Biochemist: The target is a bacteriohemerythrin from Eubacteriales, and the binder is a 93-residue minibinder. How does the starting design sit on it?

Target: MYEMKPEYKTGIDFIDKEHEQLFTIANRAYELLKNEFIPDKYDYIVEVVEELKAYTKYHFEHEEEYMVSKGYKRLLSQKVAHDEFIKKIQSYSTEHIDENQREVLLGLLALINDWLIEHIFRADKLIAEVNQ

Starting design: MSSSSSASSRRARRIARRILQMLVRAAKSKTGKKYFKETVKHAIETLERYLRRRRAEEEEEKKKKGGGDDEDRRVRRIIEVLISFLRLLLRSL

Folding the sequences together gives this model.
């Protein structure tokens, strides 16, 4: 189960809300992995991947707009990190998903756990502290 | 009938096969009708989600190619009939 924990909060309301939504999407992947009654998960997984990609792109654009408005000097390194995460999400082809549904769900959960939590904890919190 | 299998047609066959396999397993289950009923509910939802996605993809294809595939339309109608049958079955459980 993926939860937005108090130590993950940046103190910037829209960023914290958007991080909560990313954990909500992650929880849908987790619930799909655990549901033994779904005979074919392809379309469910495609929906999660599409929503994760779209919302992450929106979130990063919104963060970057905020960073510009506050004069954040490390904007380029943030954009690079953001682009790298989007590329990882985009690496799931529909054919690979259809043939490897459990592996894709496990991979999505690992990607979210390893990258998103680290991103939230390190980069976004630093932005909030520097620009207040 | 001999026809080239589209990616959509192949996916529909996989879904149908997986549904059948799971329903057979559920029918053999010692936990009885509750397990089978839950499996039928998820089979319906799986097929409905497939149709929703397929319709969205076809709209995008029409913008680019100017028409749909007749086999894909036939497969969708078969899936719609299957959903209707599964809904009737669910009501009897």
């Amino acid at each position: 189960m993926y939860e937005m924990k108090p130590e993950y909060k940046t103190g910037i309301d829209f960023i914290d809300k958007e991080h909560e939504q990313l954990f909500t999407i992650a929880n849908r992947a987790y619930e799909l992995l655990k549901n033994e009654f779904i005979p074919d998960k392809y379309d469910y997984i495609v929906e999660v991947v599409e929503e994760l990609k779209a919302y992450t792109k929106y979130h990063f654009e919104h963060e970057e707009e905020y960073m510009v408005s506050k004069g954040y000097k490390r904007l380029l390194s943030q954009k690079v990190a953001h682009d790298e995460f989007i590329k990882k999400i985009q690496s799931y082809s529909t054919e690979h998903i259809d043939e490897n549904q459990r592996e894709v769900l496990l991979g999505l959960l690992a990607l979210i756990n390893d990258w998103l939590i680290e991103h939230i904890f390190r980069a976004d919190k630093l932005i909030a502290e520097v620009n207040q | 009938m001999s026809s080239s299998s589209s990616a959509s047609s192949r996916r529909a066959r996989r879904i149908a096969r997986r549904i059948l396999q799971m329903l057979v397993r559920a029918a053999k289950s010692k936990t009885g009708k509750k397990y089978f009923k839950e499996t039928v509910k998820h089979a319906i939802e799986t097929l409905e989600r497939y149709l929703r996605r397929r319709r969205a993809e076809e709209e995008e294809e029409k913008k680019k190619k100017g028409g749909g595939d007749d086999e894909d339309r036939r497969v969708r109608r078969i899936i719609e009939v299957l959903i209707s049958f599964l809904r009737l079955l669910l009501r009897s459980l």

Structural biologist: All structures here are modelled, so every effect on binding is predicted rather than measured. The binder's first two helices meet the target's loop from E36 to D40 and the neighboring helices. Binder R11, R14 and R18 form salt bridges among target D40, D43 and D98, while binder R49 and R53 pair with acids along the stretch from D43 to E50. Binder M22, Y35 and H42 gather around target F37.

Biochemist: With that design as the reference, what does T39I/H42N do?

Structural biologist: Predicted binding is stronger, and this mutant becomes the reference. On helix 2, T39 only grazed target F37, whereas isoleucine packs against it. N42 keeps the histidine's packing on target F37 and I38 and adds a hydrogen bond to the F37 backbone. Either could help, apparently outweighing the salt bridges that binder R11 and R18 lose to target D98.

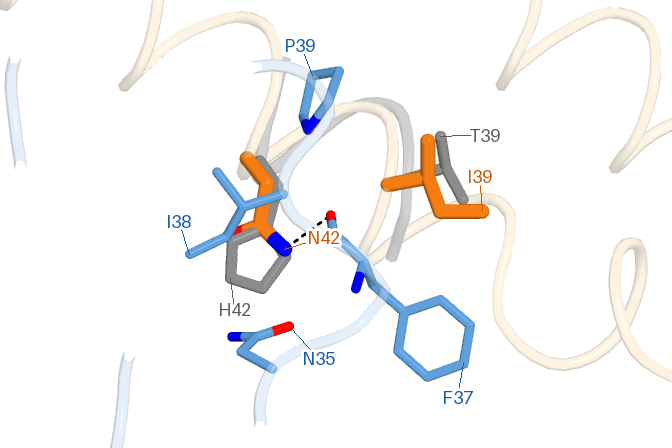
H42N and T39I beside target N35, F37, I38 and P39, with old side chains gray, new ones orange and target residues blue. Each close-up shows one of several predicted models, with close polar atoms joined by dashes; the description keeps to bonds found in a majority of the models.

Biochemist: What about A7F/T31R?

Structural biologist: Predicted affinity is higher, so both substitutions carry forward. Neither original residue had a steady target contact. F7, on helix 1, now lays its broad ring against target Y42, T94, E95 and D98, and R31, in a loop, pairs with target E36. Binder R11 also regains target D98. The credit cannot be divided.

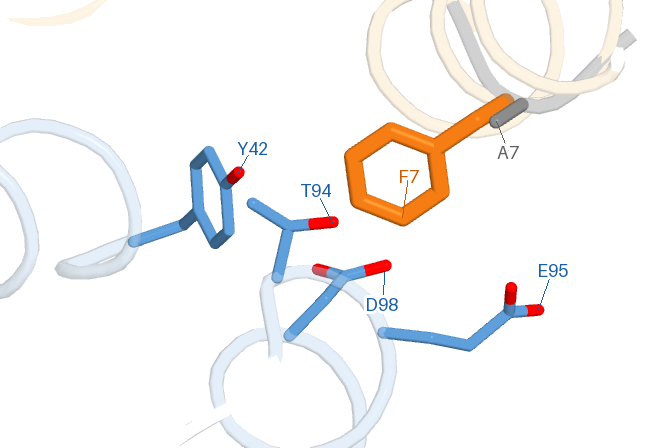
A7F with target Y42, T94, E95 and D98.

Biochemist: And S6I/R55A?

Structural biologist: Predicted binding is essentially unchanged. Loop position 6 and helix 2 position 55 lack steady target contacts before and after. The reference stays.

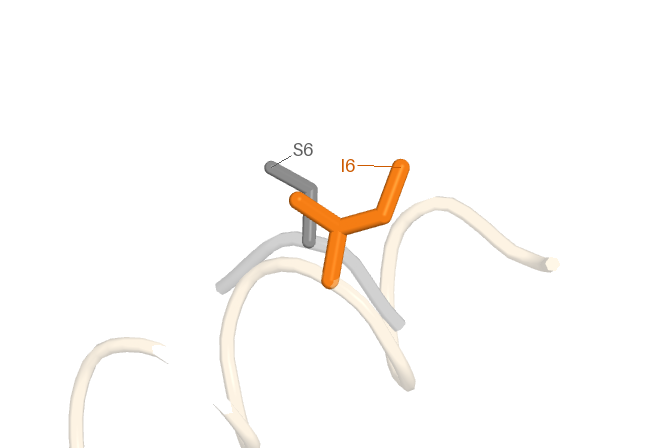
S6I, with no target residue near enough to draw.

Biochemist: How does A12G/I15L fare on helix 1?

Structural biologist: Predicted affinity is about level, so neither is kept. Position 12 stays off the target, and leucine packs on target D40 as isoleucine did. Binder R14 gains target E95 and E99, and R18 hydrogen-bonds to the target's D98 backbone, while some packing elsewhere is lost.

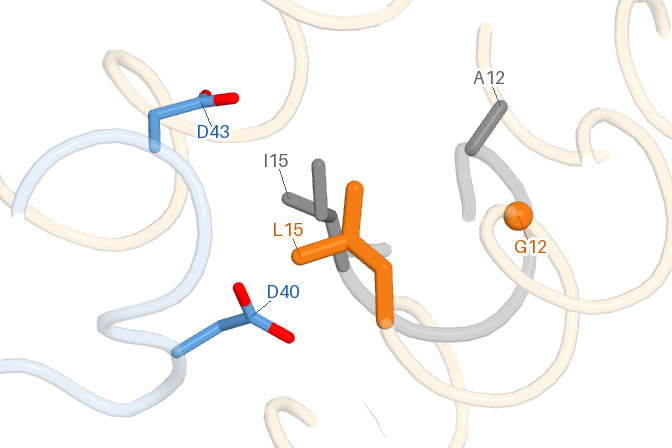
I15L and A12G with target D40 and D43.

Biochemist: What happens with M22L/R31K?

Structural biologist: Predicted binding hardly moves, and the reference stands. L22, on helix 1, retains target F37 and P39 but loses I38. K31 preserves the salt bridge to target E36 and adds packing on F37, suggesting that either positive side chain serves.

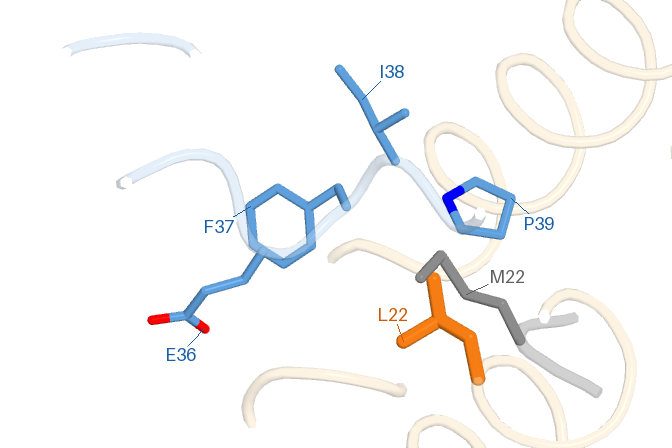
M22L with target E36, F37, I38 and P39.

Biochemist: And S29A/Y35E/K41R/T46A?

Structural biologist: This is a better predicted binder and the new reference. Positions 29 and 41 have no steady target contact either way. On helix 2, E35 packs on target F37 as tyrosine did, and A46 only brushes target D40, where threonine packed. Binder R14 gains target E95 and E99, and R18 the D98 backbone, but both also happened in mutants with no net benefit. The contacts leave this improvement unexplained.

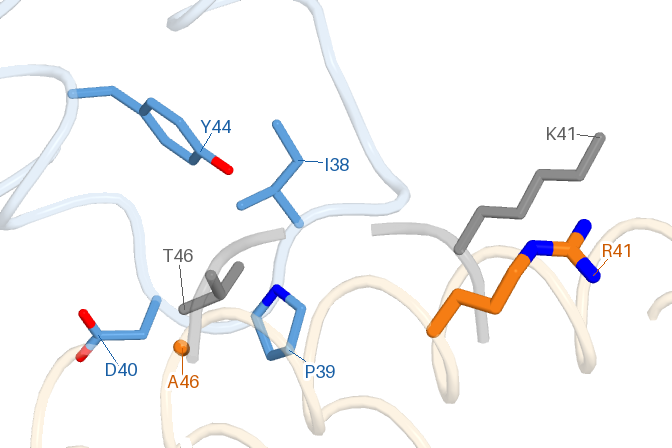
T46A and K41R with target I38, P39, D40 and Y44.

Biochemist: What comes of F7L/R11M/R31F/A43I?

Structural biologist: Predicted binding is far weaker, so the reference holds. Of the target residues that F7 covered, L7 touches only E95. M11 still packs on target Y42 and D98 but, being neutral, loses the salt bridges to D40 and D98. F31 likewise keeps target F37 and gives up E36. Position 43, on helix 2, just skims target P39 either way. Lost charge pairing and ring packing probably both contribute.

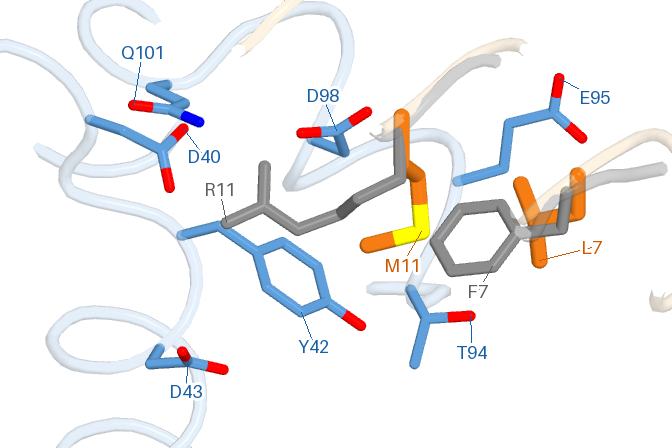
R11M and F7L with target D40, Y42, D43, T94, E95, D98 and Q101.

Biochemist: How about R10Q/E35A/N42D/R49H?

Structural biologist: It is a much poorer predicted binder and is dropped. It cannot be placed reliably on the target, so only the old contacts are known. Binder R10 and R49 paired with target E95 and E47, E35 packed on F37, and N42 hydrogen-bonded to the F37 backbone. Removing arginines and adding an aspartate plausibly suits this acidic surface badly, but no substitution can be singled out.

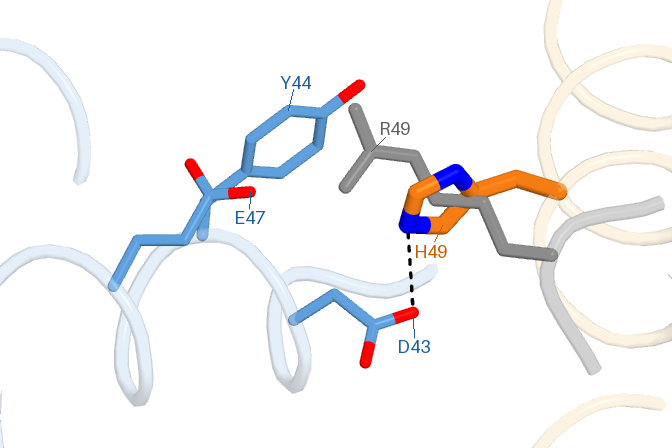
R49H with target D43, Y44 and E47.

Biochemist: What does K28A/V81T do?

Structural biologist: Predicted affinity stays about the same, as befits positions on helices 1 and 3 that make no steady target contact with either side chain. Neither is kept.

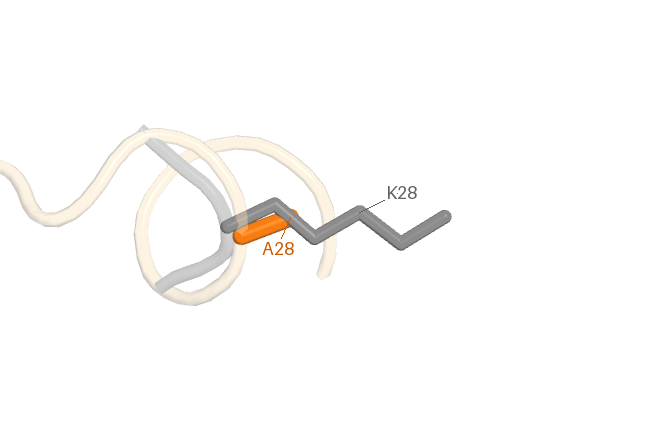
K28A, with no target residue within drawing range.

Biochemist: And I19T/R55A?

Structural biologist: Predicted binding is effectively unchanged, leaving the reference in place. The smaller, polar T19 on helix 1 loosens the packing on target P39, though binder R18 picks up that proline. Position 55 remains uninvolved.

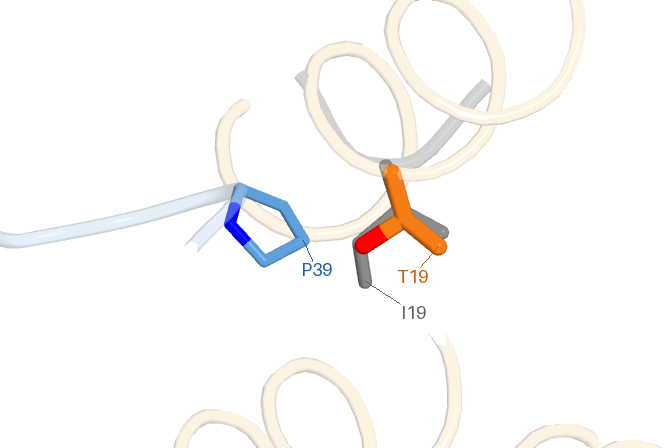
I19T with target P39.

Biochemist: What if R55A is paired with I15L?

Structural biologist: I15L/R55A is neither a better nor a poorer predicted binder, and is set aside. Leucine again replaces isoleucine against target D40, so the branching seems unimportant, and A55 adds no contact.

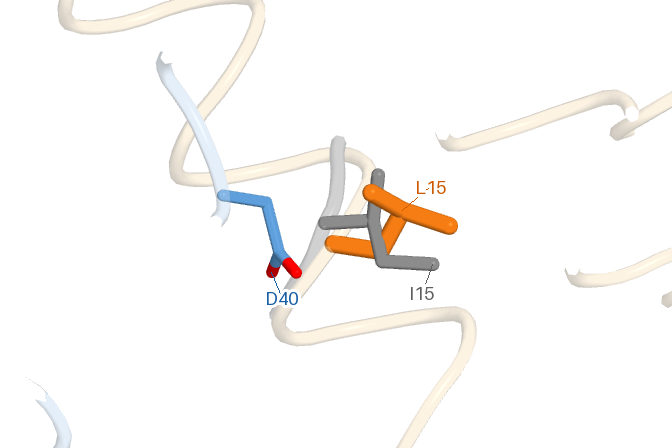
I15L with target D40.

Biochemist: How does N42S/R53E compare?

Structural biologist: Predicted binding is reduced, and the reference remains. S42 keeps the hydrogen bond to the target's F37 backbone but loses the packing on F37 and I38. On helix 2, R53 formed a salt bridge with target D43, whereas E53 puts a negative charge beside it. Repulsion is a likely cause, though the lost packing may share the blame.

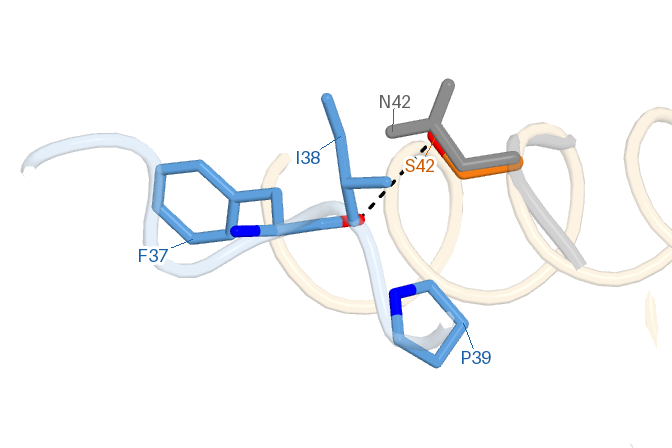
N42S with target F37, I38 and P39.

Biochemist: What about A12G/Y50F?

Structural biologist: There is no real change in predicted affinity, and neither is adopted. Trimming a methyl from helix 1 and a hydroxyl from helix 2 affects side chains with no steady hold on the target.

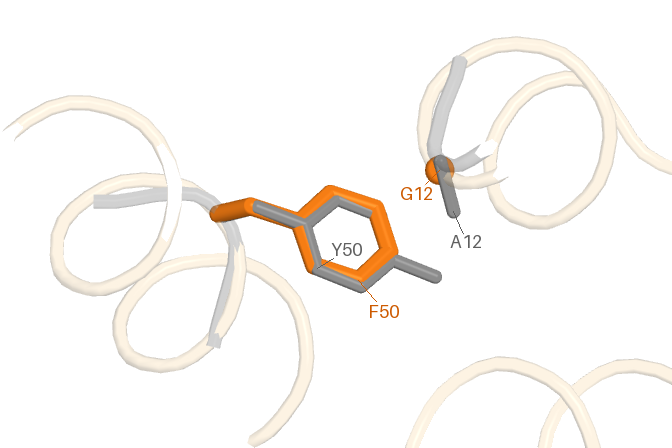
A12G and Y50F, with no target residue close enough to show.

Biochemist: And R10K/I79N?

Structural biologist: Predicted binding is about as strong as before, so the reference stays. K10, on helix 1, maintains the salt bridge to target E95, although binder R14 loses its own to that residue. Position 79, on helix 3, remains outside the interface.

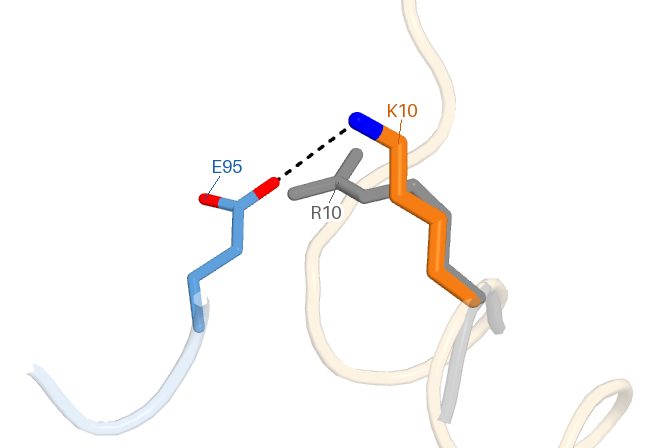
R10K with target E95.

Biochemist: What is the effect of E45I/D72L?

Structural biologist: Predicted binding is practically unchanged, and the mutant is not kept. Position 45, on helix 2, only grazes target Y44 with either residue, and position 72, on helix 3, makes no steady target contact. Removing these acids brings no evident benefit.

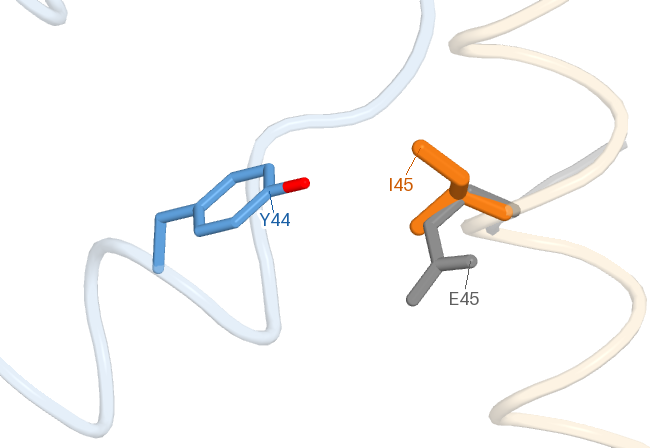
E45I with target Y44.

Biochemist: How does R14Y/E35A fare?

Structural biologist: Predicted affinity is much lower, so the reference is retained. R14, on helix 1, formed salt bridges with target E95, D98 and E99, while the neutral tyrosine merely packs on E99. Binder R49 also loses target E47. Since A35 still packs on target F37, I suspect the missing arginine, though E35A is never tested alone.

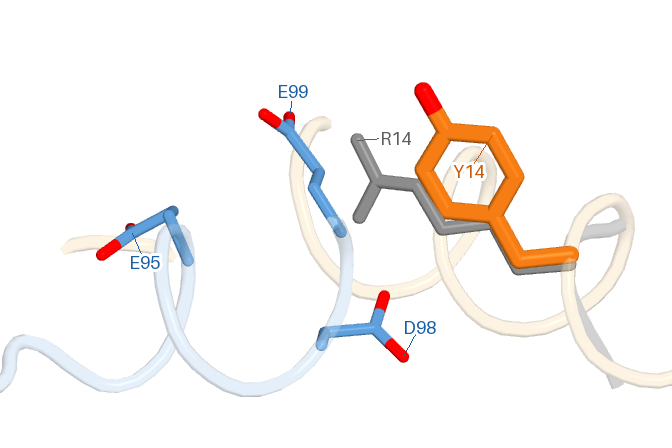
R14Y with target E95, D98 and E99.

Biochemist: And F7I/R18M/A43D/A46I?

Structural biologist: Predicted binding is sharply reduced, with no trustworthy bound arrangement to inspect, and the mutant is discarded. It removes the F7 ring and the charge of binder R18, which paired with target D40 and D98 and hydrogen-bonded to the D98 backbone. It also puts an acid and a bulkier side chain where alanines brushed target P39 and D40. Any of these could matter.

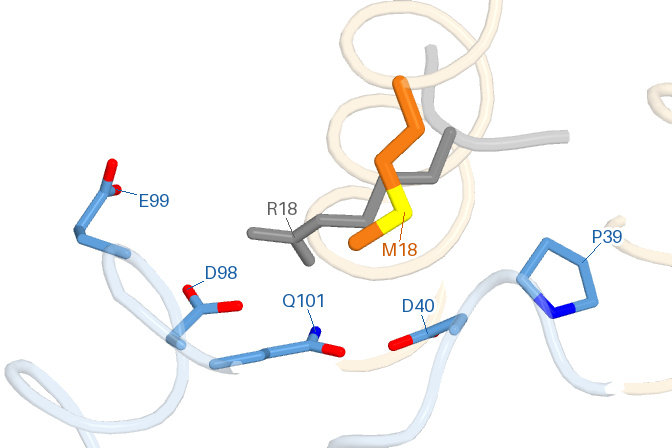
R18M with target P39, D40, D98, E99 and Q101.

Biochemist: What does M22A/A43S do?

Structural biologist: Predicted affinity is roughly unchanged, and the reference stands. M22 lay along the target loop from E36 to P39, and alanine keeps only P39. S43 skims that proline as alanine did. Broad packing from position 22 appears dispensable here.

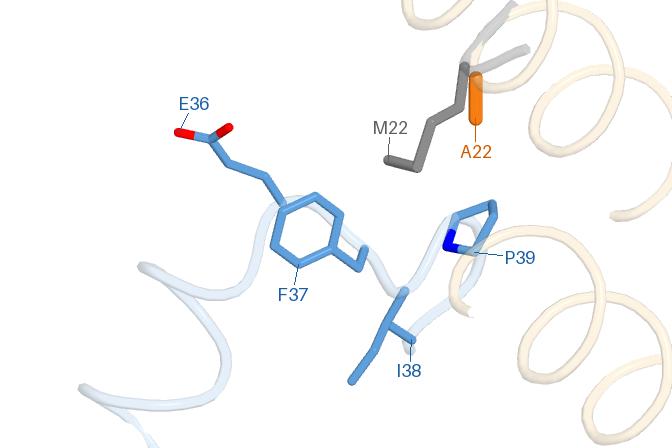
M22A with target E36, F37, I38 and P39.

Biochemist: Which design is best overall?

Structural biologist: The one carrying A7F/S29A/T31R/Y35E/T39I/K41R/H42N/T46A. Its predicted binding is far stronger than the starting design's, and its interface is modelled with confidence.

Final design: MSSSSSFSSRRARRIARRILQMLVRAAKAKRGKKEFKEIVRNAIEALERYLRRRRAEEEEEKKKKGGGDDEDRRVRRIIEVLISFLRLLLRSL

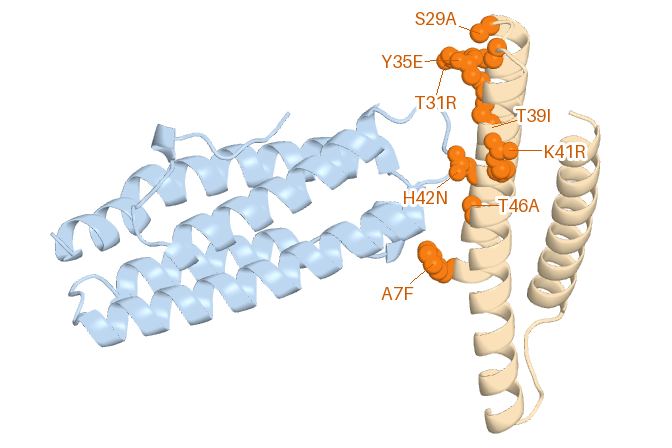
The final complex, with the target pale blue, the binder pale orange and side chains that differ from the start as orange spheres.

Biochemist: So what does this target want from a binder?

Structural biologist: The predictions favor positive charge facing its acids. On helix 1, R11 and R18 pair with target D40 and D98, and R14 with E95, D98 and E99. On helix 2, R49 and R53 meet target E47 and D43. Binder positions 10 and 31 accept arginine or lysine opposite target E95 and E36.

They also favor a phenylalanine at binder position 7 against target Y42 and T94, a hydrophobic I39 on target F37, and N42, which both packs on F37 and hydrogen-bonds to its backbone. Binder positions 15, 19 and 22 tolerated the replacements tried.

Avoid neutralizing the central arginines, placing an acid beside target D43, or shrinking F7 or N42. Each came with weaker predicted binding, though always alongside other substitutions, so the pattern is firmer than the case for any single residue.